# Designing a minibinder for a DUF4142 protein

The target is a DUF4142 domain-containing protein from Lishizhenia.

Target sequence, possibly a single domain of the protein: MKQIFFAVLTLGITLVSCKDQEIEKHLSTLDELETSVDEISARMDAIKDDSNGIMIAIVRNDLTNIQKHYTGPDTTNIALGTMLTNYKSVRKIIAGAAKNKQKIDKAIPEEREQLSKLRHDIAEGVNDREAYGQFVLTEKTNVAQLDTMSLLYERSINKSRNLYYTLKPKVDSLISTLEF

Starting binder sequence: MDDDDDDDDDDDDDDDEEDKKLIIKLIELLEPQIKQMFEYPDTNTDYAKQNLKRLGFYVEIIIKMLKEMNSN

The predicted pose of the binder on its target:
């Protein structure tokens, strides 16, 4: 009798605790996702991309000067052609990344709004409780995609900047040999 | 044979591998996103439309990055 009573009481406490813990787990996951979105936003804000317009203009002007004034042999300088092709790609990378940045920056506040709405719905008991897990999983996927895209943007900007700073002295040296 | 293996990593190769890892991660995230869209009861809601637009965006980026890798 006493052992059965303690077993039933223990089971009852465990079942109530599991239901509360499930809601608490969902809300805790939403806290983590909101923190992740804040971190993604901070990553986007910290990326040094404000000089990209100037960098593109310099690259374009340098390539124009070389095109107008270079008189060296065209058939024996593959290394020069490769360098200039890589220098041209600085502009291509920045332009592609800029389109992605616009989409990421737009998606950040949209994801915050979705997370806020889902938190409110869970707190007010809106919708079936069985659906909360699926909605939380959907937002977890959305935040993971946004995080991955922001990392790819950061790497694209870093790659174009590294390429520019690696090639700019070599391009300057070539231009210094040109007769205007 | 004297094996002077240089354990220093090549920076250029490491950059390409990290980009590849991130692209693979985007591709792997497409599967659960697509599955979640089919489990929604109404694909015409504003929420479903936003998720479909995000799917289109991610596919566009993956295709662009794959084309850039093939052109090199």
């Amino acid at each position: 009798m006493k052992q059965i009573f303690f077993a039933v009481l223990t089971l009852g406490i465990t079942l109530v605790s599991c239901k509360d813990q499930e809601i608490e787990k969902h809300l805790s996951t939403l806290d983590e996702l909101e923190t992740s979105v804040d971190e993604i936003s901070a990553r986007m804000d910290a990326i040094k991309d404000d000089s990209n317009g100037i960098m593109i203009a310099i690259v374009r002007n340098d390539l124009t000067n070389i095109q107008k004034h270079y008189t060296g042999p065209d058939t024996t300088n593959i290394a020069l052609g490769t360098m200039l092709t890589n220098y041209k790609s600085v502009r291509k990378i920045i332009a592609g990344a800029a389109k992605n940045k616009q989409k990421i920056d737009k998606a950040i506040p949209e994801e915050r709004e979705q997370l806020s709405k889902l938190r409110h719905d869970i707190a007010e008991g809106v919708n079936d409780r069985e659906a909360y897990g699926q909605f939380v999983l959907t937002e977890k996927t959305n935040v993971a995609q946004l995080d991955t895209m922001s990392l790819l943007y950061e790497r694209s900007i870093n790659k174009s900047r590294n390429l520019y700073y690696t090639l700019k002295p070599k391009v300057d040296s070539l231009i210094s040999t040109l007769e205007f | 044979m004297d094996d002077d293996d240089d354990d220093d990593d090549d920076d250029d190769d490491d950059d390409d591998e990290e980009d590849k890892k991130l692209i693979i991660k985007l591709i792997e995230l497409l599967e659960p996103q697509i599955k979640q869209m089919f489990e929604y009861p109404d694909t015409n809601t504003d929420y479903a439309k936003q998720n479909l637009k995000r799917l289109g965006f991610y596919v566009e980026i993956i295709i662009k990055m794959l084309k850039e890798m093939n052109s090199n």

Every structure and binding change here is computed, with each variant judged by how a structure prediction model rates its interface, and nothing is measured.

## The contact faces of the binder's helices

Q: Binder Gln36, in helix 1, touches target Leu137 and hydrogen bonds to Thr138 and Thr141. Binder Tyr58, in helix 2, rests against target Gln145 and Met149. What happens with Gln36 to Asn and Tyr58 to Asp together?

A: Predicted binding is weaker, so the starting design remains the baseline. The model cannot place this variant reliably. Replacing a ring with a small charged group beside a methionine may be costly, but this variant cannot separate the two mutations.

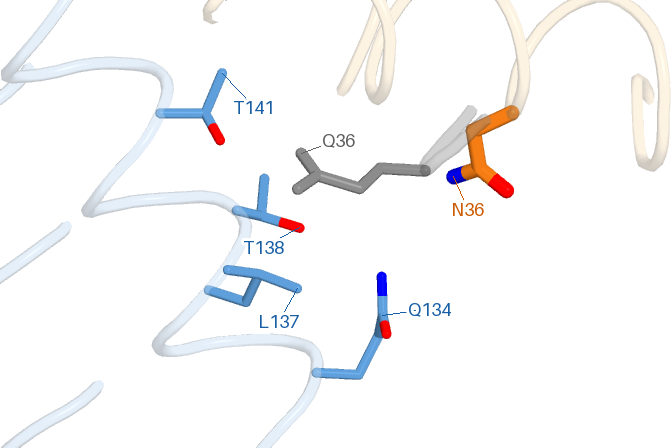
Gln36 to Asn, laid onto the baseline's pose near target Gln134, Leu137, Thr138 and Thr141, with the old side chain gray, the new one orange and target residues blue. Throughout, dashed lines are the polar contacts of just the one model drawn; only those that persist from model to model count as bonds in the text.

Q: Binder Leu22, in helix 1, lies against target Thr148, Leu151 and Leu152. What does Leu22 to Thr do?

A: It is predicted to destabilize the complex and is dropped. No dependable binding arrangement emerges. Threonine is shorter, more polar and less suited to a helix, so it probably covers the target's leucines poorly.

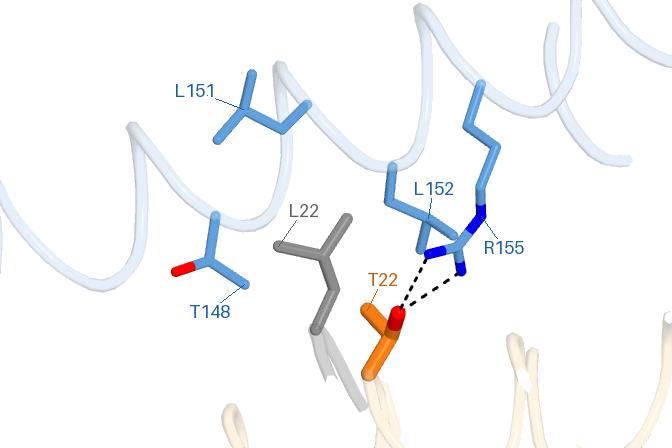
Leu22 to Thr, with target Thr148, Leu151, Leu152 and Arg155.

Q: Binder Lys25, in helix 1, grazes target Thr148, while binder Phe57, in helix 2, contacts target Lys103 and Met149. How does Lys25 to Asn fare alongside Phe57 to Tyr?

A: The pair gives weaker predicted binding, and the baseline stays. The variant's position on the target is uncertain. Asparagine might unsettle helix 1, or the added hydroxyl might fit badly, and neither mutation can be singled out.

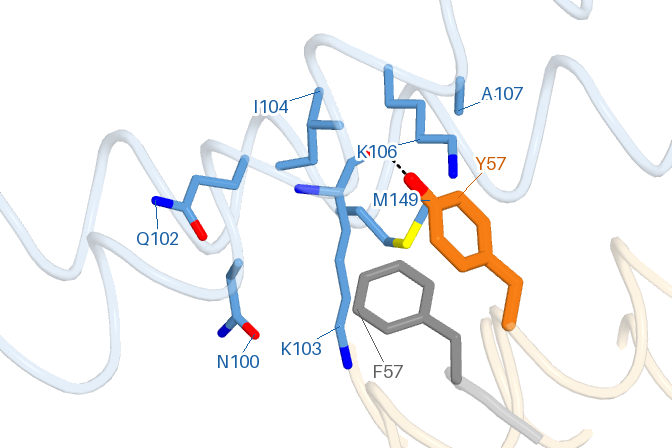
Phe57 to Tyr, with target residues including Asn100, Lys103, Ala107 and Met149.

Q: Binder Leu26, in helix 1, nestles against target Thr148, Met149 and Leu152. What follows from Leu26 to Asn?

A: Predicted binding is far weaker, and the mutation is discarded. The model finds no convincing way to dock the binder. A likely cause is the polar amide, which would give up water to enter a largely nonpolar site with few hydrogen bond partners. Asparagine also forms helices poorly.

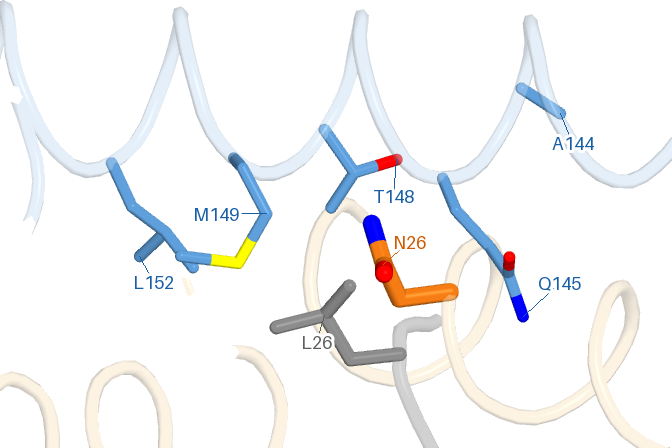
Leu26 to Asn, laid onto the baseline's pose, with target Ala144, Gln145, Thr148, Met149 and Leu152.

Q: One helical turn along, binder Leu29 sits against target Ala144 and Gln145. What is the effect of Leu29 to Gln?

A: The complex is predicted to be less stable, leaving the baseline unchanged. The placement is again too uncertain to read contacts from. Glutamine is comparable in size to leucine, which suggests that nonpolar character matters opposite the target's alanine.

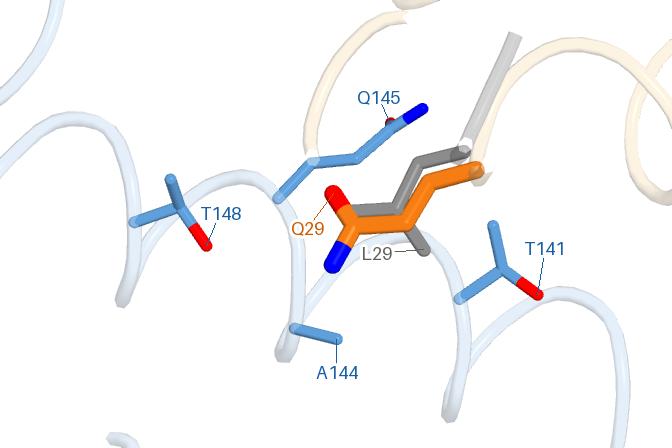
Leu29 to Gln, with target Thr141, Ala144, Gln145 and Thr148.

## The connecting loop and the end of helix 1

Q: Binder Tyr40, in the loop between the helices, has no consistent contact with the target. What does Tyr40 to Leu bring?

A: Predicted binding is stronger, and this variant becomes the baseline. Leu40 settles against target Phe135, although binder Gln36 loses its hydrogen bond to target Thr138. A compact nonpolar side chain seems to meet the phenylalanine ring more readily than tyrosine does.

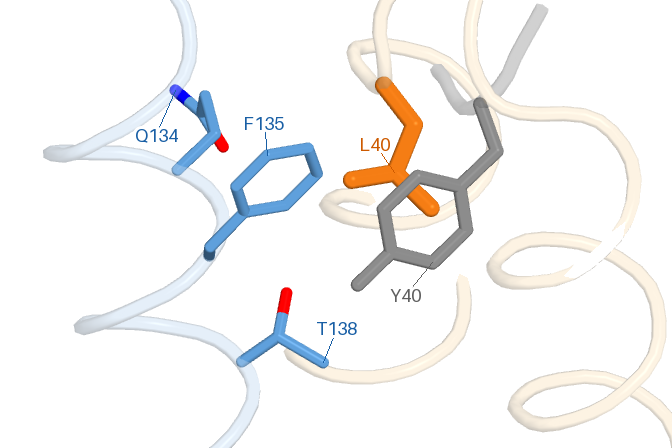
Tyr40 to Leu, with target Gln134, Phe135 and Thr138.

Q: Binder Gln36 now touches target Leu137 and Thr138 and hydrogen bonds to Thr141. How does Gln36 to Asn fare by itself?

A: This mutation is predicted to stabilize the complex and joins Leu40 in the baseline. Asn36 hydrogen bonds to target Gln134 and Thr141 and still touches Thr138, while binder Glu39 comes into contact with target Gln134. The shorter amide may let this end of the helix sit closer. The result casts suspicion on Asp58 in the first variant, though that baseline lacked Leu40.

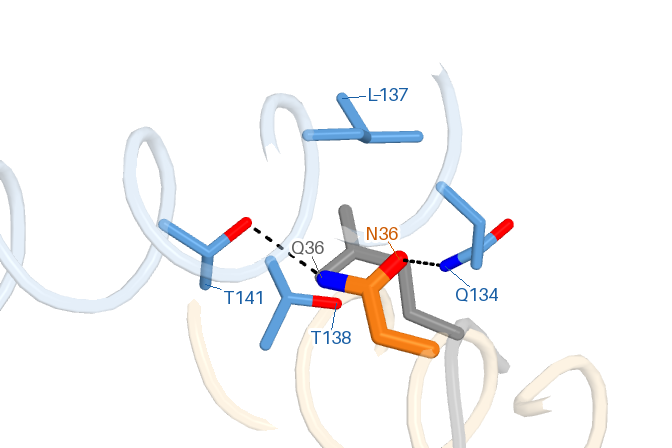
Gln36 to Asn, with target Gln134, Leu137, Thr138 and Thr141.

## Along both helices and out to the tail

Q: Binder Glu18, early in helix 1, leans on target Arg155, and binder Tyr58 contacts target Gln145 and Met149. What comes of Glu18 to Arg with Tyr58 to Phe?

A: Together they weaken predicted binding, so neither is kept. Phe58 retains the tyrosine's partners, but Arg18 puts a positive charge beside target Arg155, and binder Lys53 ends up near target Lys106. Binder Lys25 and Gln33 gain contact with target Thr148 and Thr141, respectively. Repulsion between like charges is a plausible cause, though loss of the tyrosine hydroxyl cannot be excluded.

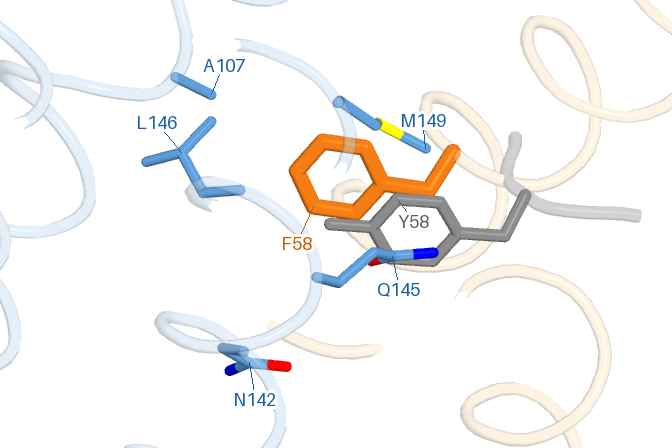
Tyr58 to Phe, with target Ala107, Asn142, Gln145, Leu146 and Met149.

Q: With binder Tyr58 still against target Gln145 and Met149, what does Tyr58 to His do?

A: Predicted binding is about the same, and the baseline keeps tyrosine. His58 touches the same residues and adds a hydrogen bond to target Gln145. A smaller polar ring apparently serves as well here, and an extra hydrogen bond does not guarantee a gain.

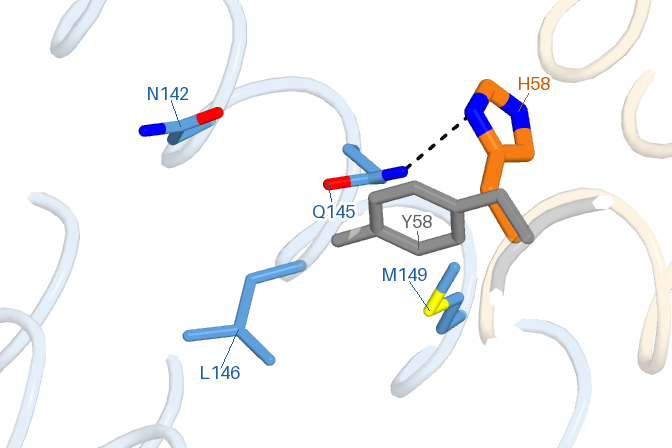
Tyr58 to His, with target Asn142, Gln145, Leu146 and Met149.

Q: Binder Pro32, within helix 1, only brushes target Thr141. What happens with Pro32 to Gln?

A: Stronger predicted binding makes this the new baseline. Gln32 rests on target Thr141, and neighboring binder Gln33 now touches Thr141 and hydrogen bonds to target Asn142. Binder Asn36 loses its hydrogen bond to target Gln134, and binder Arg54 loses contact with target Asn142. Proline lacks the backbone NH that a helix needs, so glutamine may make the helix more regular as well as reaching farther.

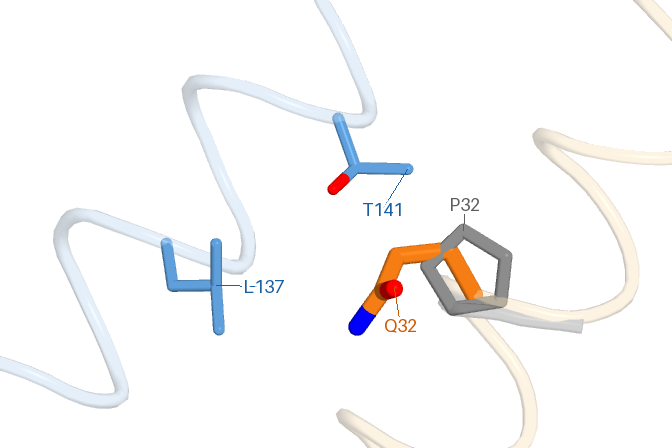
Pro32 to Gln, with target Leu137 and Thr141.

Q: Binder Asn72, at the C-terminus, makes no lasting contact with the target. Does Asn72 to Gln matter?

A: The predicted stability of the complex is essentially unchanged, and the mutation is not adopted. Gln72 also stays free of the target, as might be expected for a similar side chain on an exposed tail.

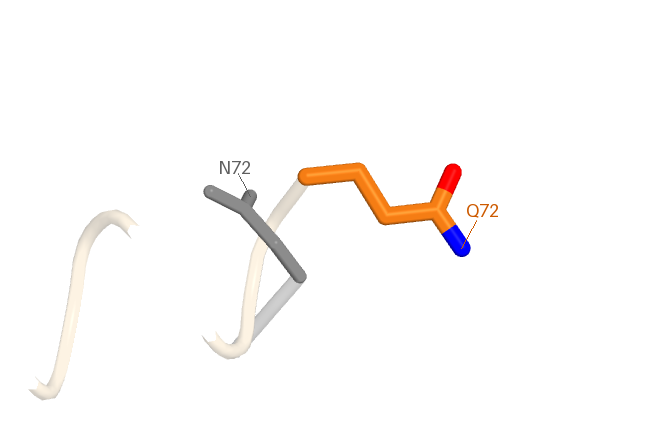
Asn72 to Gln, with no target residue near enough to be drawn.

Q: Binder Phe57 lies against target Lys103 and Met149. What is the result of Phe57 to Val?

A: Predicted binding holds about level, so phenylalanine stays. Val57 keeps contact with target Lys103 but not Met149, while binder Pro41 gains contact with target Ala131. The large ring appears dispensable, perhaps because other binder residues also cover the methionine.

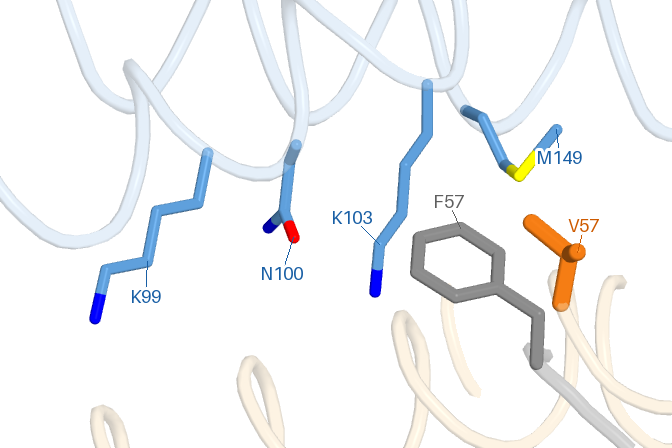
Phe57 to Val, with target Lys99, Asn100, Lys103 and Met149.

## The loop, helix 1 and the flanking segments

Q: Binder Leu40 rests on target Phe135. How does Leu40 to Arg compare?

A: It is predicted to destabilize the complex, and leucine is retained. Arg40 still touches target Phe135, and binder Phe57 gains contact with target Asn100. However, binder Glu39 parts from target Gln134, and binder Tyr47 no longer packs against target Phe135 and Glu139. The long, charged side chain probably disturbs the fit of its neighbors.

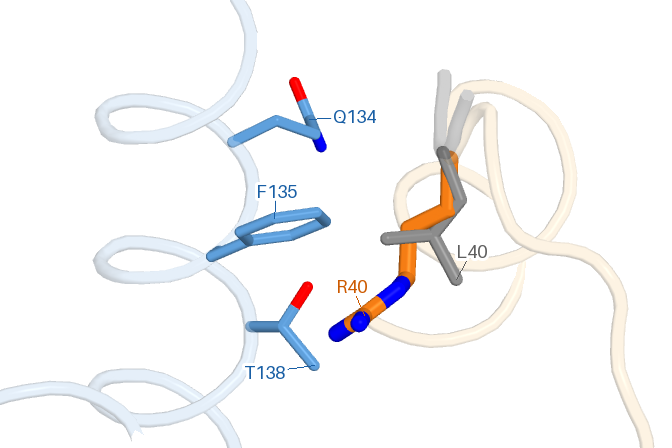
Leu40 to Arg, with target Gln134, Phe135 and Thr138.

Q: Binder Leu29 contacts target Ala144 and Gln145, with a backbone hydrogen bond to the latter. What does Leu29 to Ser do?

A: Predicted binding becomes much weaker, and the baseline stands. Ser29 keeps the backbone bond and adds a hydrogen bond to target Gln145, but no longer reaches Ala144. Binder Gln33 loses contact with target Thr141, while binder Arg54 regains target Asn142. Taken with the glutamine variant, this suggests that polar groups cannot replace leucine's nonpolar bulk here.

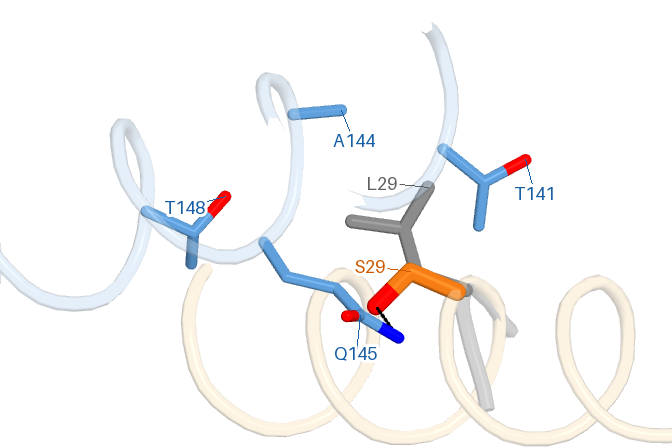
Leu29 to Ser, with target Thr141, Ala144, Gln145 and Thr148.

Q: In the current baseline, binder Leu26 touches target Gln145, Thr148 and Met149. What about Leu26 to Ala?

A: There is little change in predicted binding, and Leu26 remains. Ala26 gives up the side-chain packing and makes a backbone hydrogen bond to target Gln145. Binder Ile62 comes against target Met149, possibly compensating, and binder Lys53 approaches the like charge of target Lys106. Asparagine's penalty at this position may therefore reflect polarity or poor helix formation more than lost bulk, although the baselines differ.

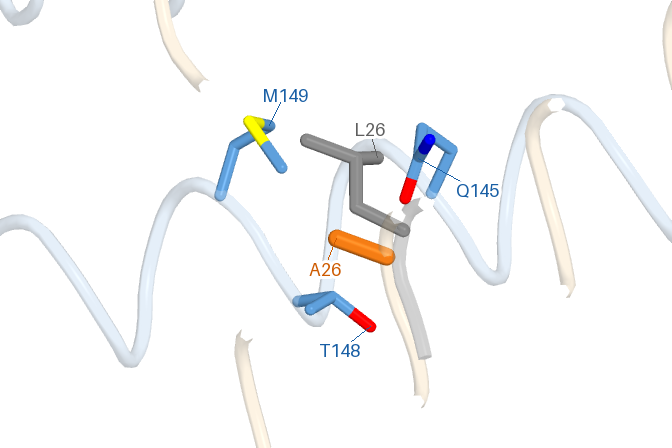
Leu26 to Ala, with target Gln145, Thr148 and Met149.

Q: Binder Asp12, in the acidic N-terminal segment, has no regular target partner, and binder Glu39, at the end of helix 1, touches target Gln134. What follows from Asp12 to Glu with Glu39 to Ala?

A: The pair is predicted to stabilize the complex, and both mutations enter the baseline. Glu12 stays unengaged, and Ala39 still touches target Gln134. Binder Ile62 gains contact with target Met149, while binder Leu22 loses target Thr148. These shifts do not clearly explain the gain, and neither mutation can be credited alone.

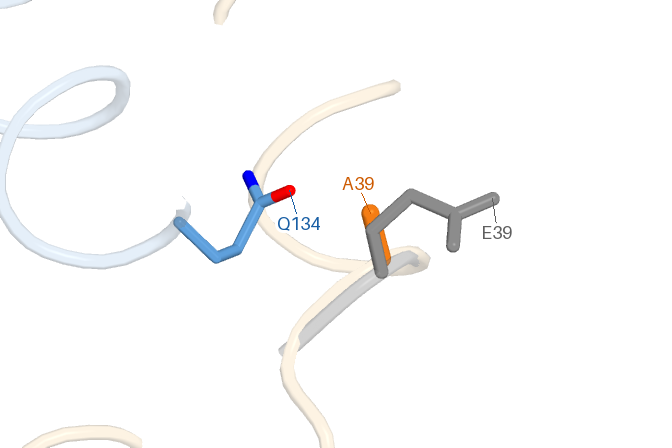
Glu39 to Ala, with target Gln134.

Q: Binder Ser71, in the C-terminal tail, forms no stable contact with the target. What does Ser71 to Ala change?

A: Predicted binding stays much as it is, so serine is kept. Ala71 has no steady partner either, consistent with a position outside the interface.

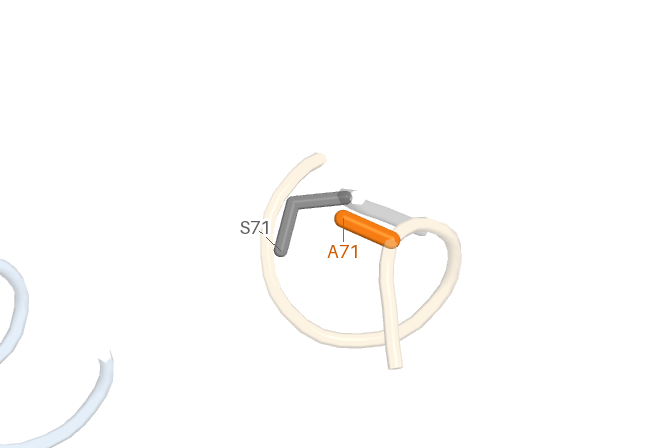
Ser71 to Ala, with no target residue close enough to show.

## The whole interface

The best design carries Asp12 to Glu, Pro32 to Gln, Gln36 to Asn, Glu39 to Ala and Tyr40 to Leu. Its predicted binding is far stronger than the starting design's, and the model is confident in its interface.

Final binder sequence: MDDDDDDDDDDEDDDDEEDKKLIIKLIELLEQQIKNMFALPDTNTDYAKQNLKRLGFYVEIIIKMLKEMNSN

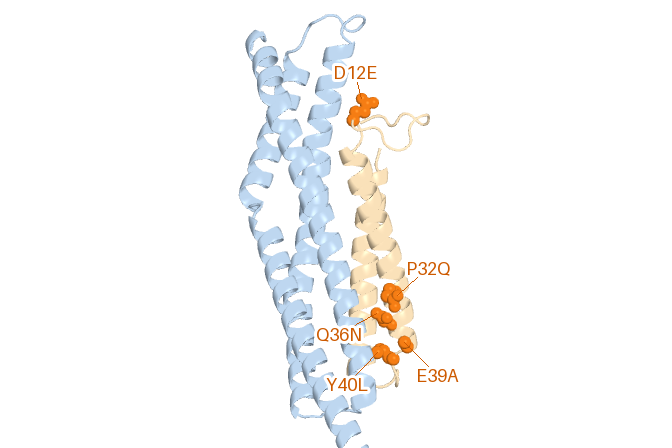
The whole final complex, with the target pale blue, the binder pale orange and the side chains that differ from the start as orange spheres.

The predictions favor a nonpolar stripe along binder helix 1: Leu22 against target Leu151 and Leu152, Leu26 against target Thr148 and Leu152, and Leu29 against target Ala144 and Gln145. Polar replacements are disfavored at all three positions, though alanine is tolerated at 26.

Farther along, they favor neutral amides facing the target's polar residues, with binder Gln32 in place of proline and binder Asn36, both meeting target Thr141. In the loop, leucine at binder position 40 suits target Phe135 better than tyrosine or arginine does.

On binder helix 2, position 58 accepts tyrosine or histidine against target Gln145 and Met149, and position 57 accepts phenylalanine or valine. Other modelled contacts are not tested by mutation. Binder Tyr47 hydrogen bonds to target Glu139, binder Ile61, Ile62 and Met65 surround target Met149, and binder Arg54 and Glu60 pair with target Glu111 and Lys103, respectively.

Acidic binder residues Asp15 and Asp19 face the target's basic patch at Arg155 and Lys159. A positive charge beside that patch and an aspartate at binder position 58 both look worth avoiding, though each is seen only in a double mutant. The predictions are largely indifferent to the small changes tried in the binder's C-terminal tail.